# An antibody Fv against the strands of a polyketide cyclase

The surface this antibody covers, on a polyketide cyclase from Paracoccaceae, consists mostly of β-strands and the short loops beside them. It mixes acidic and basic side chains with small nonpolar ones.

Target sequence: MRQRPHCNNHVTPDAKDAKMIALPPAIVTYFAATHDAARHSFDTCFAPSAVVQDEARTHRGLAEIKAWHIAANAPVSAVVPLALREKAGRSIVTAKVSGSFKGSPATLDFSFAMDAGLITELEIT

Starting Fv: VH: QITLKESGPTLVKPTQTLTLTCTVSGFSLMDYRVHWIRQPPGKALEWLGVIYVGGKKEYNAAFMSRLTITKDNSKNQVVLTMNNMDPVDTATYYCARPGRGRFHLDYWGQGTLVTVSS VL: DIQMTQSPSSLSASVGDRVTITCKASQDIDDALAWYQQKPGKAPKLLIYDASTRATGVPDRFSGSGYGTDFTFTISSLQPEDIATYFCQQDEIYPYTFGQGTKLEIK

Predicted starting complex, target first:
Amino acid sequence: MRQRPHCNNHVTPDAKDAKMIALPPAIVTYFAATHDAARHSFDTCFAPSAVVQDEARTHRGLAEIKAWHIAANAPVSAVVPLALREKAGRSIVTAKVSGSFKGSPATLDFSFAMDAGLITELEIT
Amino acid sequence: QITLKESGPTLVKPTQTLTLTCTVSGFSLMDYRVHWIRQPPGKALEWLGVIYVGGKKEYNAAFMSRLTITKDNSKNQVVLTMNNMDPVDTATYYCARPGRGRFHLDYWGQGTLVTVSS
Amino acid sequence: DIQMTQSPSSLSASVGDRVTITCKASQDIDDALAWYQQKPGKAPKLLIYDASTRATGVPDRFSGSGYGTDFTFTISSLQPEDIATYFCQQDEIYPYTFGQGTKLEIK
Repeated sequence: MRQRPHCNNHVTPDAKDAKMIALPPAIVTYFAATHDAARHSFDTCFAPSAVVQDEARTHRGLAEIKAWHIAANAPVSAVVPLALREKAGRSIVTAKVSGSFKGSPATLDFSFAMDAGLITELEIT
Repeated sequence: QITLKESGPTLVKPTQTLTLTCTVSGFSLMDYRVHWIRQPPGKALEWLGVIYVGGKKEYNAAFMSRLTITKDNSKNQVVLTMNNMDPVDTATYYCARPGRGRFHLDYWGQGTLVTVSS
Repeated sequence: DIQMTQSPSSLSASVGDRVTITCKASQDIDDALAWYQQKPGKAPKLLIYDASTRATGVPDRFSGSGYGTDFTFTISSLQPEDIATYFCQQDEIYPYTFGQGTKLEIK
């Protein structure tokens, strides 16, 4: 019988899980950034003018994106990528997000637009 | 009320550059991507391209050598520029918008017919 | 590019008839298919998306089904106001591509 391991990392997908699902390097860096309290690694995976859309709000540029992620990730204890698909110019990662927030666990779609290996847009639904 | 409206010349001579403006209302270009599509008279729709929220563009390869899409978020305008117009480019041109997180085109402008002739 | 082939290219039916239009994609597009209605001189109007989901405000007589490459659009009881051309469109891969249309006439 096949077992489904639980991710114990609070804010970072297990490096093994990220490797098992072949994610673009910038997306791996995005999911791994939870141990970076100031999100310095976002300087290497986001384009300077990148946009994040989450909960009907838009965060534009690295400073706003970092502030958003610190706040949004605070109640999160685990993020487990489940699948990747390509559709109409986007790389869509379906992930199980667990934490102290209402409705946990939640299955969310992380829709990335990429240019030259950098994230230009992220939309979470 | 969400609206998109195309404006620009209705008659263009061969070799000239076409510039069309899509003016949007009821939503922000900082939140939604916008597509351009055209329809030659009596023929199927042809997708031209898209401009993303952050300004990245993707074009149909068939048109990319002479097509530019730009936008001005503060003016609520998306601009299509197509160089070297030819009579085969005679079509009704539309701008259209999907919903957030969606790919299908929920909202369309009324379209503007552009005739290319000498 | 994904080619979308509609059948039939035209059809004529009576008010109250069940009308069926098919659309075939040249490769697997999962459920990434929309159906549009276009009346003369007007923009396309979205009727169905994700193969089977009706858009807001679209009457129940319009429905869609299919997955993969073969899709069907149905009008369960044709009304006089349904005179139009109907298109399928895939949104799985850029460029978005459209069927050539089915012109529906009422007798």

All structures and binding effects here are computed, and none is measured. Binder residues carry the label VH or VL, and unlabelled residues belong to the target. Numbering is sequential along each chain and follows no antibody scheme. Each step is compared with the template, the best design up to that point.

## The VH loops and their border with VL

Step 1 makes VH p.Tyr52Arg, and the complex is predicted to hold far less tightly than the template's. In CDR-H2, VH Tyr52 rests against Ala113 and Glu121. Arginine might seem a natural partner for that glutamate, but the variant cannot be placed reliably on the target. The flat ring probably matters more here than a complementary charge.

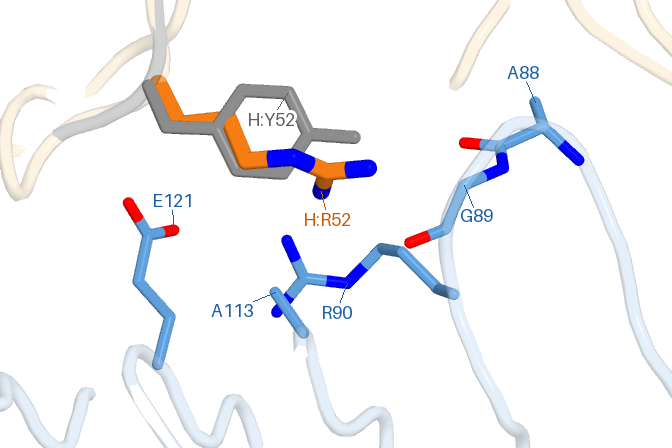
VH p.Tyr52Arg overlaid on the template's pose near Arg90, Ala113 and Glu121, with the old side chain gray, the new one orange and target residues blue. In every panel, a dashed line is a polar contact in that particular model; some don't hold up in repeat predictions, and the text doesn't count them.

Step 2, VH p.Arg100Gly, is predicted to give a far worse binder. VH Arg100 in CDR-H3 forms a salt bridge with Glu123. Glycine removes the charge and may also loosen the loop, and either could explain why no dependable binding mode emerges.

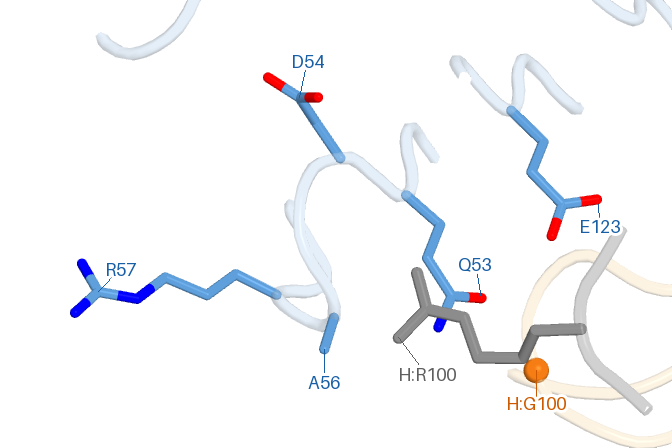
VH p.Arg100Gly beside Gln53, Ala56 and Glu123.

Given VH p.Glu58Tyr and VL p.Tyr96Met, the step 3 variant is expected to fall far short of the template. VH Glu58 only grazes Gly89, as VL Tyr96 does Ala88, yet the variant's position becomes uncertain. Such light contacts do not explain so large a loss, and the starting design remains the template.

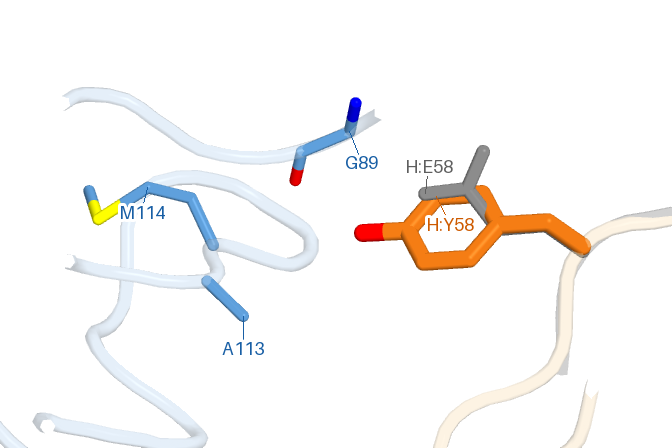
VH p.Glu58Tyr overlaid on the template's pose near Gly89, Ala113 and Met114.

## Around Arg60, Arg85 and Lys87

In step 4, VH p.Met30Gly and VL p.Ala32Asp together strengthen predicted binding. VH Met30 in CDR-H1 makes only glancing contact with Gln53, Thr58 and Arg60, whereas the glycine backbone hydrogen-bonds to Arg60. In CDR-L1, VL Ala32 hardly reaches Lys87, while aspartate lies against it and forms salt bridges with Arg85 and Lys87. An acid plausibly suits this basic strand, although neither substitution is tested alone. Both enter the template.

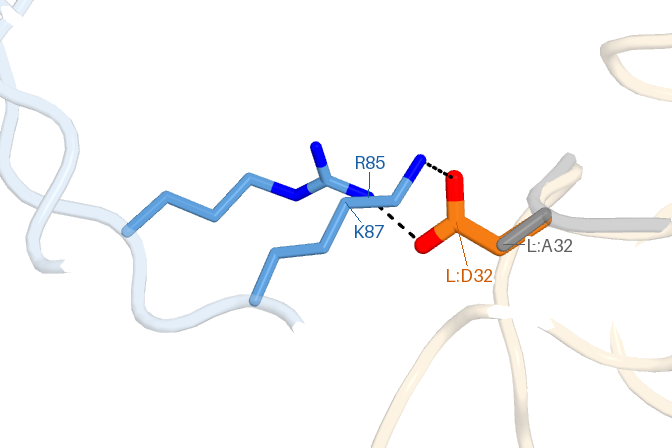
VL p.Ala32Asp with Arg85 and Lys87, the previous binder overlaid on the new pose.

Carrying VL p.Asp91Thr, the step 5 variant is predicted to be a weaker binder than the template. The CDR-L3 aspartate forms a salt bridge with Lys87, but neutral threonine merely brushes Lys87 and Ala88. This charge pair seems to matter even with VL Asp32 serving the same lysine, and VL Asp91 stays.

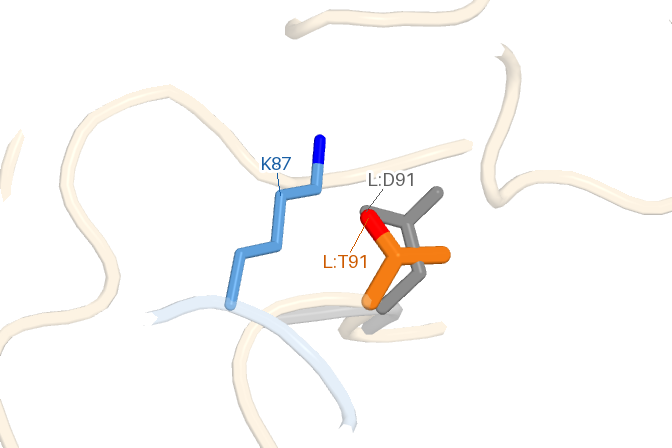
VL p.Asp91Thr next to Lys87.

## The Ala88–Gly89 loop and CDR-H3

Step 6 combines VH p.Arg33Glu with VL p.Tyr94Arg, and the modelled complex binds far less tightly. In the template, VH Arg33 sits close to the like-charged Arg90, and VL Tyr94 covers Ala88 and Gly89. Reversing the VH charge looks sensible, but the variant has no well-defined orientation. Losing the tyrosine ring may outweigh any benefit, or the glutamate may itself be harmful.

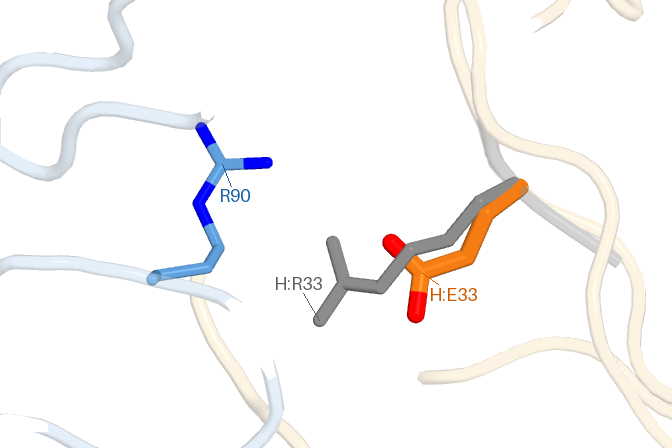
VH p.Arg33Glu overlaid on the template's pose near Arg90.

For step 7, VL p.Tyr96Asp, the prediction is a far worse binder. This CDR-L3 tyrosine only skims Ala88, which does little to explain why the variant lacks a trustworthy fit. Residues at this end of the loop often lie between VH and VL, so the ring may support the binding site itself. That would also fit step 3, where methionine replaces it.

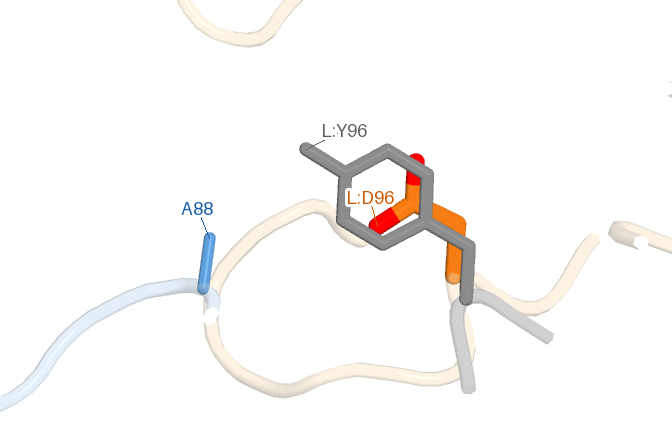
VL p.Tyr96Asp beside Ala88.

With VH p.Val53Met and VH p.Phe103Gln, step 8 is expected to fall well below the template in binding. VH Val53 nestles against Val51 and hydrogen-bonds through its backbone to Glu121. VH Phe103 sits among Lys87, Ala88, Arg90 and Ile92, where the long stems of lysine and arginine can add to a nonpolar surface. Methionine may crowd the first site and polar glutamine may suit the second poorly, but there is no reliable model of the variant to distinguish these effects.

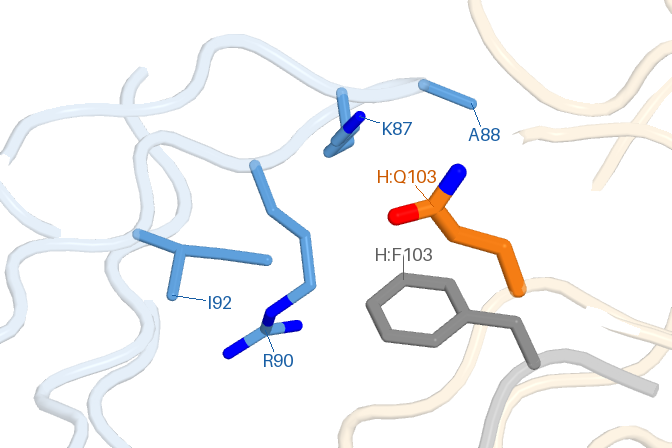
VH p.Phe103Gln among Lys87, Ala88, Arg90 and Ile92.

In step 9, VH p.Arg100His with VH p.Phe103Gln greatly weakens predicted binding. In this template, VH Arg100 lies along Gln53, Ala56 and Glu123, keeping its salt bridge to the glutamate. Histidine is shorter and mostly uncharged, and the placement is again uncertain. Both variants lacking VH Phe103 fare badly, which suggests that the ring matters, but neither isolates it. The step 4 template stands.

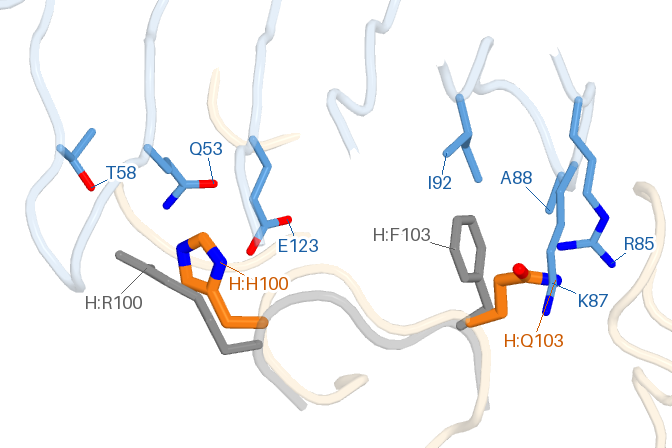
VH p.Arg100His and VH p.Phe103Gln overlaid on the template's pose near Gln53, Lys87, Ala88, Ile92 and Glu123.

## CDR-H2 along Thr120 and Glu121

Step 10 introduces VH p.Gly54Ala, and the Fv is predicted to be a stronger binder than the template. Glycine offers only a backbone hydrogen bond to Glu121. Alanine keeps that bond and also presses against Val51 and Glu121, so its methyl group appears to fill a small gap without disturbing the loop. The substitution is carried forward.

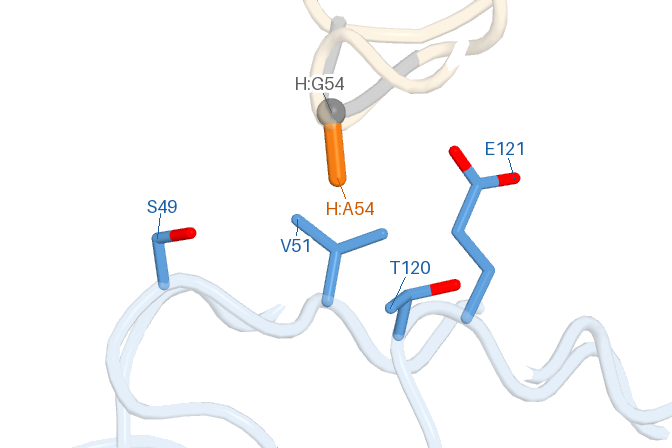
VH p.Gly54Ala with Ser49, Val51, Thr120 and Glu121.

The step 11 complex, with VH p.Lys56Asn, is computed to bind less tightly than the new template. The lysine hydrogen-bonds to the backbone of Met114, whereas the shorter asparagine settles against Thr120. Nearby, VH Val53 gains packing against Glu121, but VH Tyr52 loses its packing against Ala113. The new contacts apparently do not repay the old ones, and the lysine is retained.

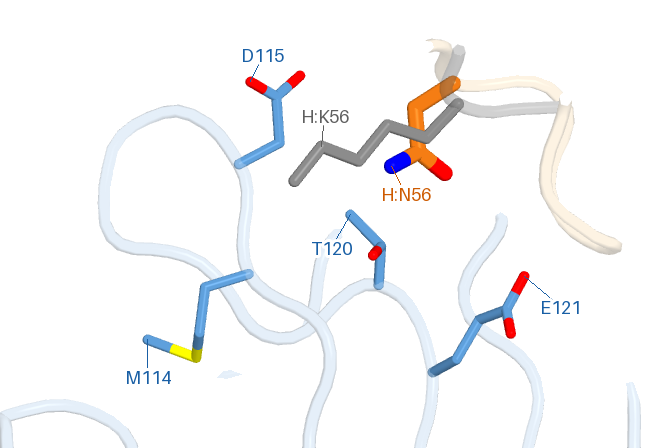
VH p.Lys56Asn near Met114, Asp115, Thr120 and Glu121.

## CDR-H1 and the VL loops

Step 12 pairs VH p.Asp31Ile with VL p.Ile93Glu, for what is expected to be a worse binder. In the template, VH Asp31 has a backbone hydrogen bond to Gln53, a hydrogen bond to Thr58 and a salt bridge with Arg60. Isoleucine preserves only the backbone bond. VL residue 93 scarcely meets Ala88 in either form, but VL Asp30 and VL Glu92 lose their salt bridges with Arg85. Losses on either chain could be responsible, and neither substitution is kept.

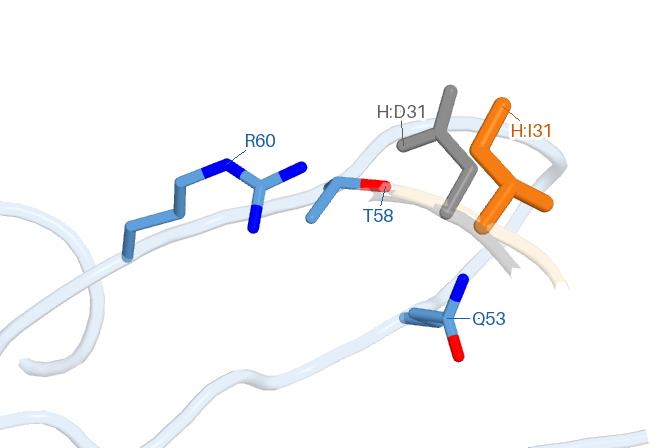
VH p.Asp31Ile facing Gln53, Thr58 and Arg60.

Given VL p.Asp30Tyr, the step 13 variant is expected to bind about as well as the template. The aspartate's salt bridge with Arg85 gives way to a ring lying against Arg4 and Arg85. Aromatic rings pack well against arginine, so the exchange may be roughly even. The template keeps its aspartate.

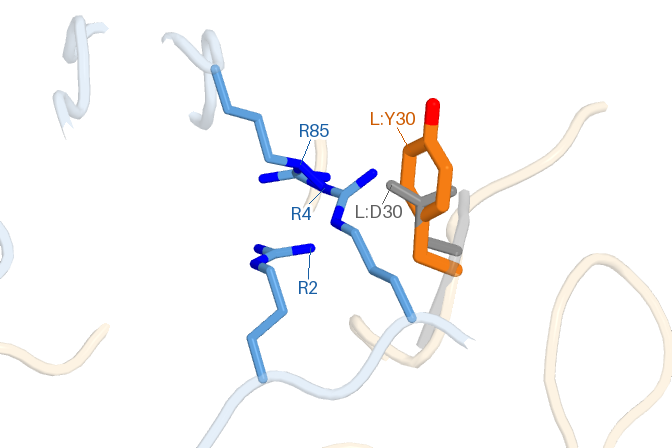
VL p.Asp30Tyr with Arg2, Arg4 and Arg85.

In step 14, VH p.Asp31Tyr and VL p.Asp32Gln sharply weaken modelled binding. The template's VH Asp31 pairs with Arg60, and its VL Asp32 with Arg85 and Lys87. Neither replacement is charged, and the variant finds no convincing position on the target. Removing acids from both basic sites is a likely cause, though the bulk of tyrosine could contribute.

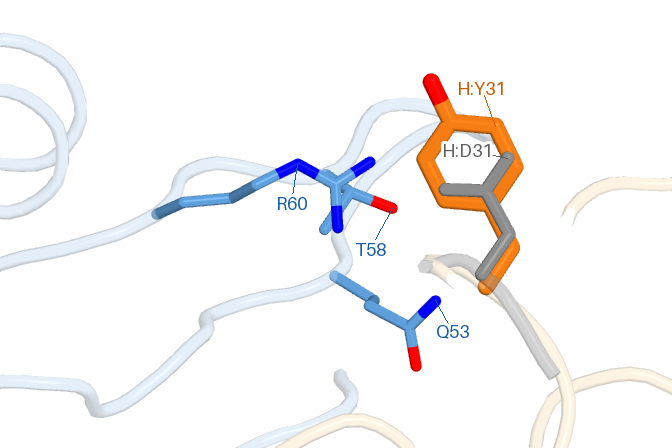
VH p.Asp31Tyr overlaid on the template's pose near Gln53, Thr58 and Arg60.

Carrying VL p.Glu92Leu, the step 15 variant is predicted to be a stronger binder than the template. Leucine keeps the glutamate's main-chain hydrogen bond with the Ala88 backbone and trades its salt bridge with Arg85 for packing against Lys87. VL Asp30 also loses its bridge to Arg85. Exposed charge pairs often contribute little because water competes for them, so covering the lysine's stem may be worth more. The leucine joins the template.

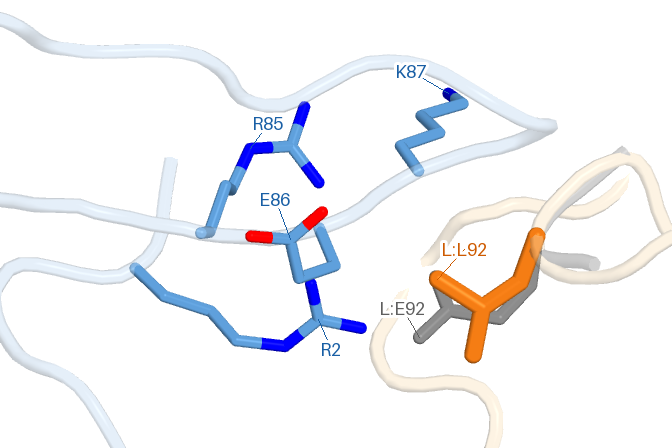
VL p.Glu92Leu beside Arg2, Arg85, Glu86 and Lys87.

## The interface as a whole

The best design of the series carries VH p.Met30Gly, VH p.Gly54Ala, VL p.Ala32Asp and VL p.Glu92Leu, and it is predicted to bind far better than the starting Fv.

Final Fv: VH: QITLKESGPTLVKPTQTLTLTCTVSGFSLGDYRVHWIRQPPGKALEWLGVIYVAGKKEYNAAFMSRLTITKDNSKNQVVLTMNNMDPVDTATYYCARPGRGRFHLDYWGQGTLVTVSS VL: DIQMTQSPSSLSASVGDRVTITCKASQDIDDDLAWYQQKPGKAPKLLIYDASTRATGVPDRFSGSGYGTDFTFTISSLQPEDIATYFCQQDLIYPYTFGQGTKLEIK

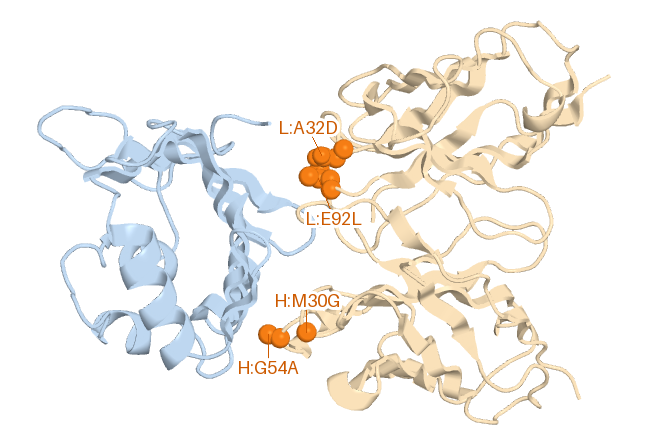
The final complex, with the target pale blue, the binder pale orange and side chains that differ from the start shown as orange spheres.

This interface is modelled with confidence. VL Asp32 now also forms a salt bridge with Arg2, VL Tyr94 hydrogen-bonds to the Ala88 backbone, and VL Tyr96 packs against Ala88. Glu123 is held by the backbone of VH Gly101, while its earlier salt bridge with VH Arg100 is not evident.

Around Lys87, the predictions favor acids at VL 32 and VL 91, with nonpolar leucine at VL 92. VL 30 accepts either aspartate or tyrosine. Toward Thr58 and Arg60, they favor aspartate at VH 31 beside glycine at VH 30, and over Ala88 they favor rings at VH 103, VL 94 and VL 96. The evidence for VH 30, VH 31, VH 103, VL 32 and VL 94 comes only from paired substitutions.

Along the strands bearing Val51, Ala113 and Glu121, the predictions favor tyrosine at VH 52, compact nonpolar side chains at VH 53 and VH 54, and a lysine at VH 56 long enough to reach the Met114 backbone. They argue against replacing VH Arg100 with glycine, neutralizing the acids that face Arg60 and Lys87, and exchanging interface rings for charged or polar side chains, even where an opposite charge lies close by.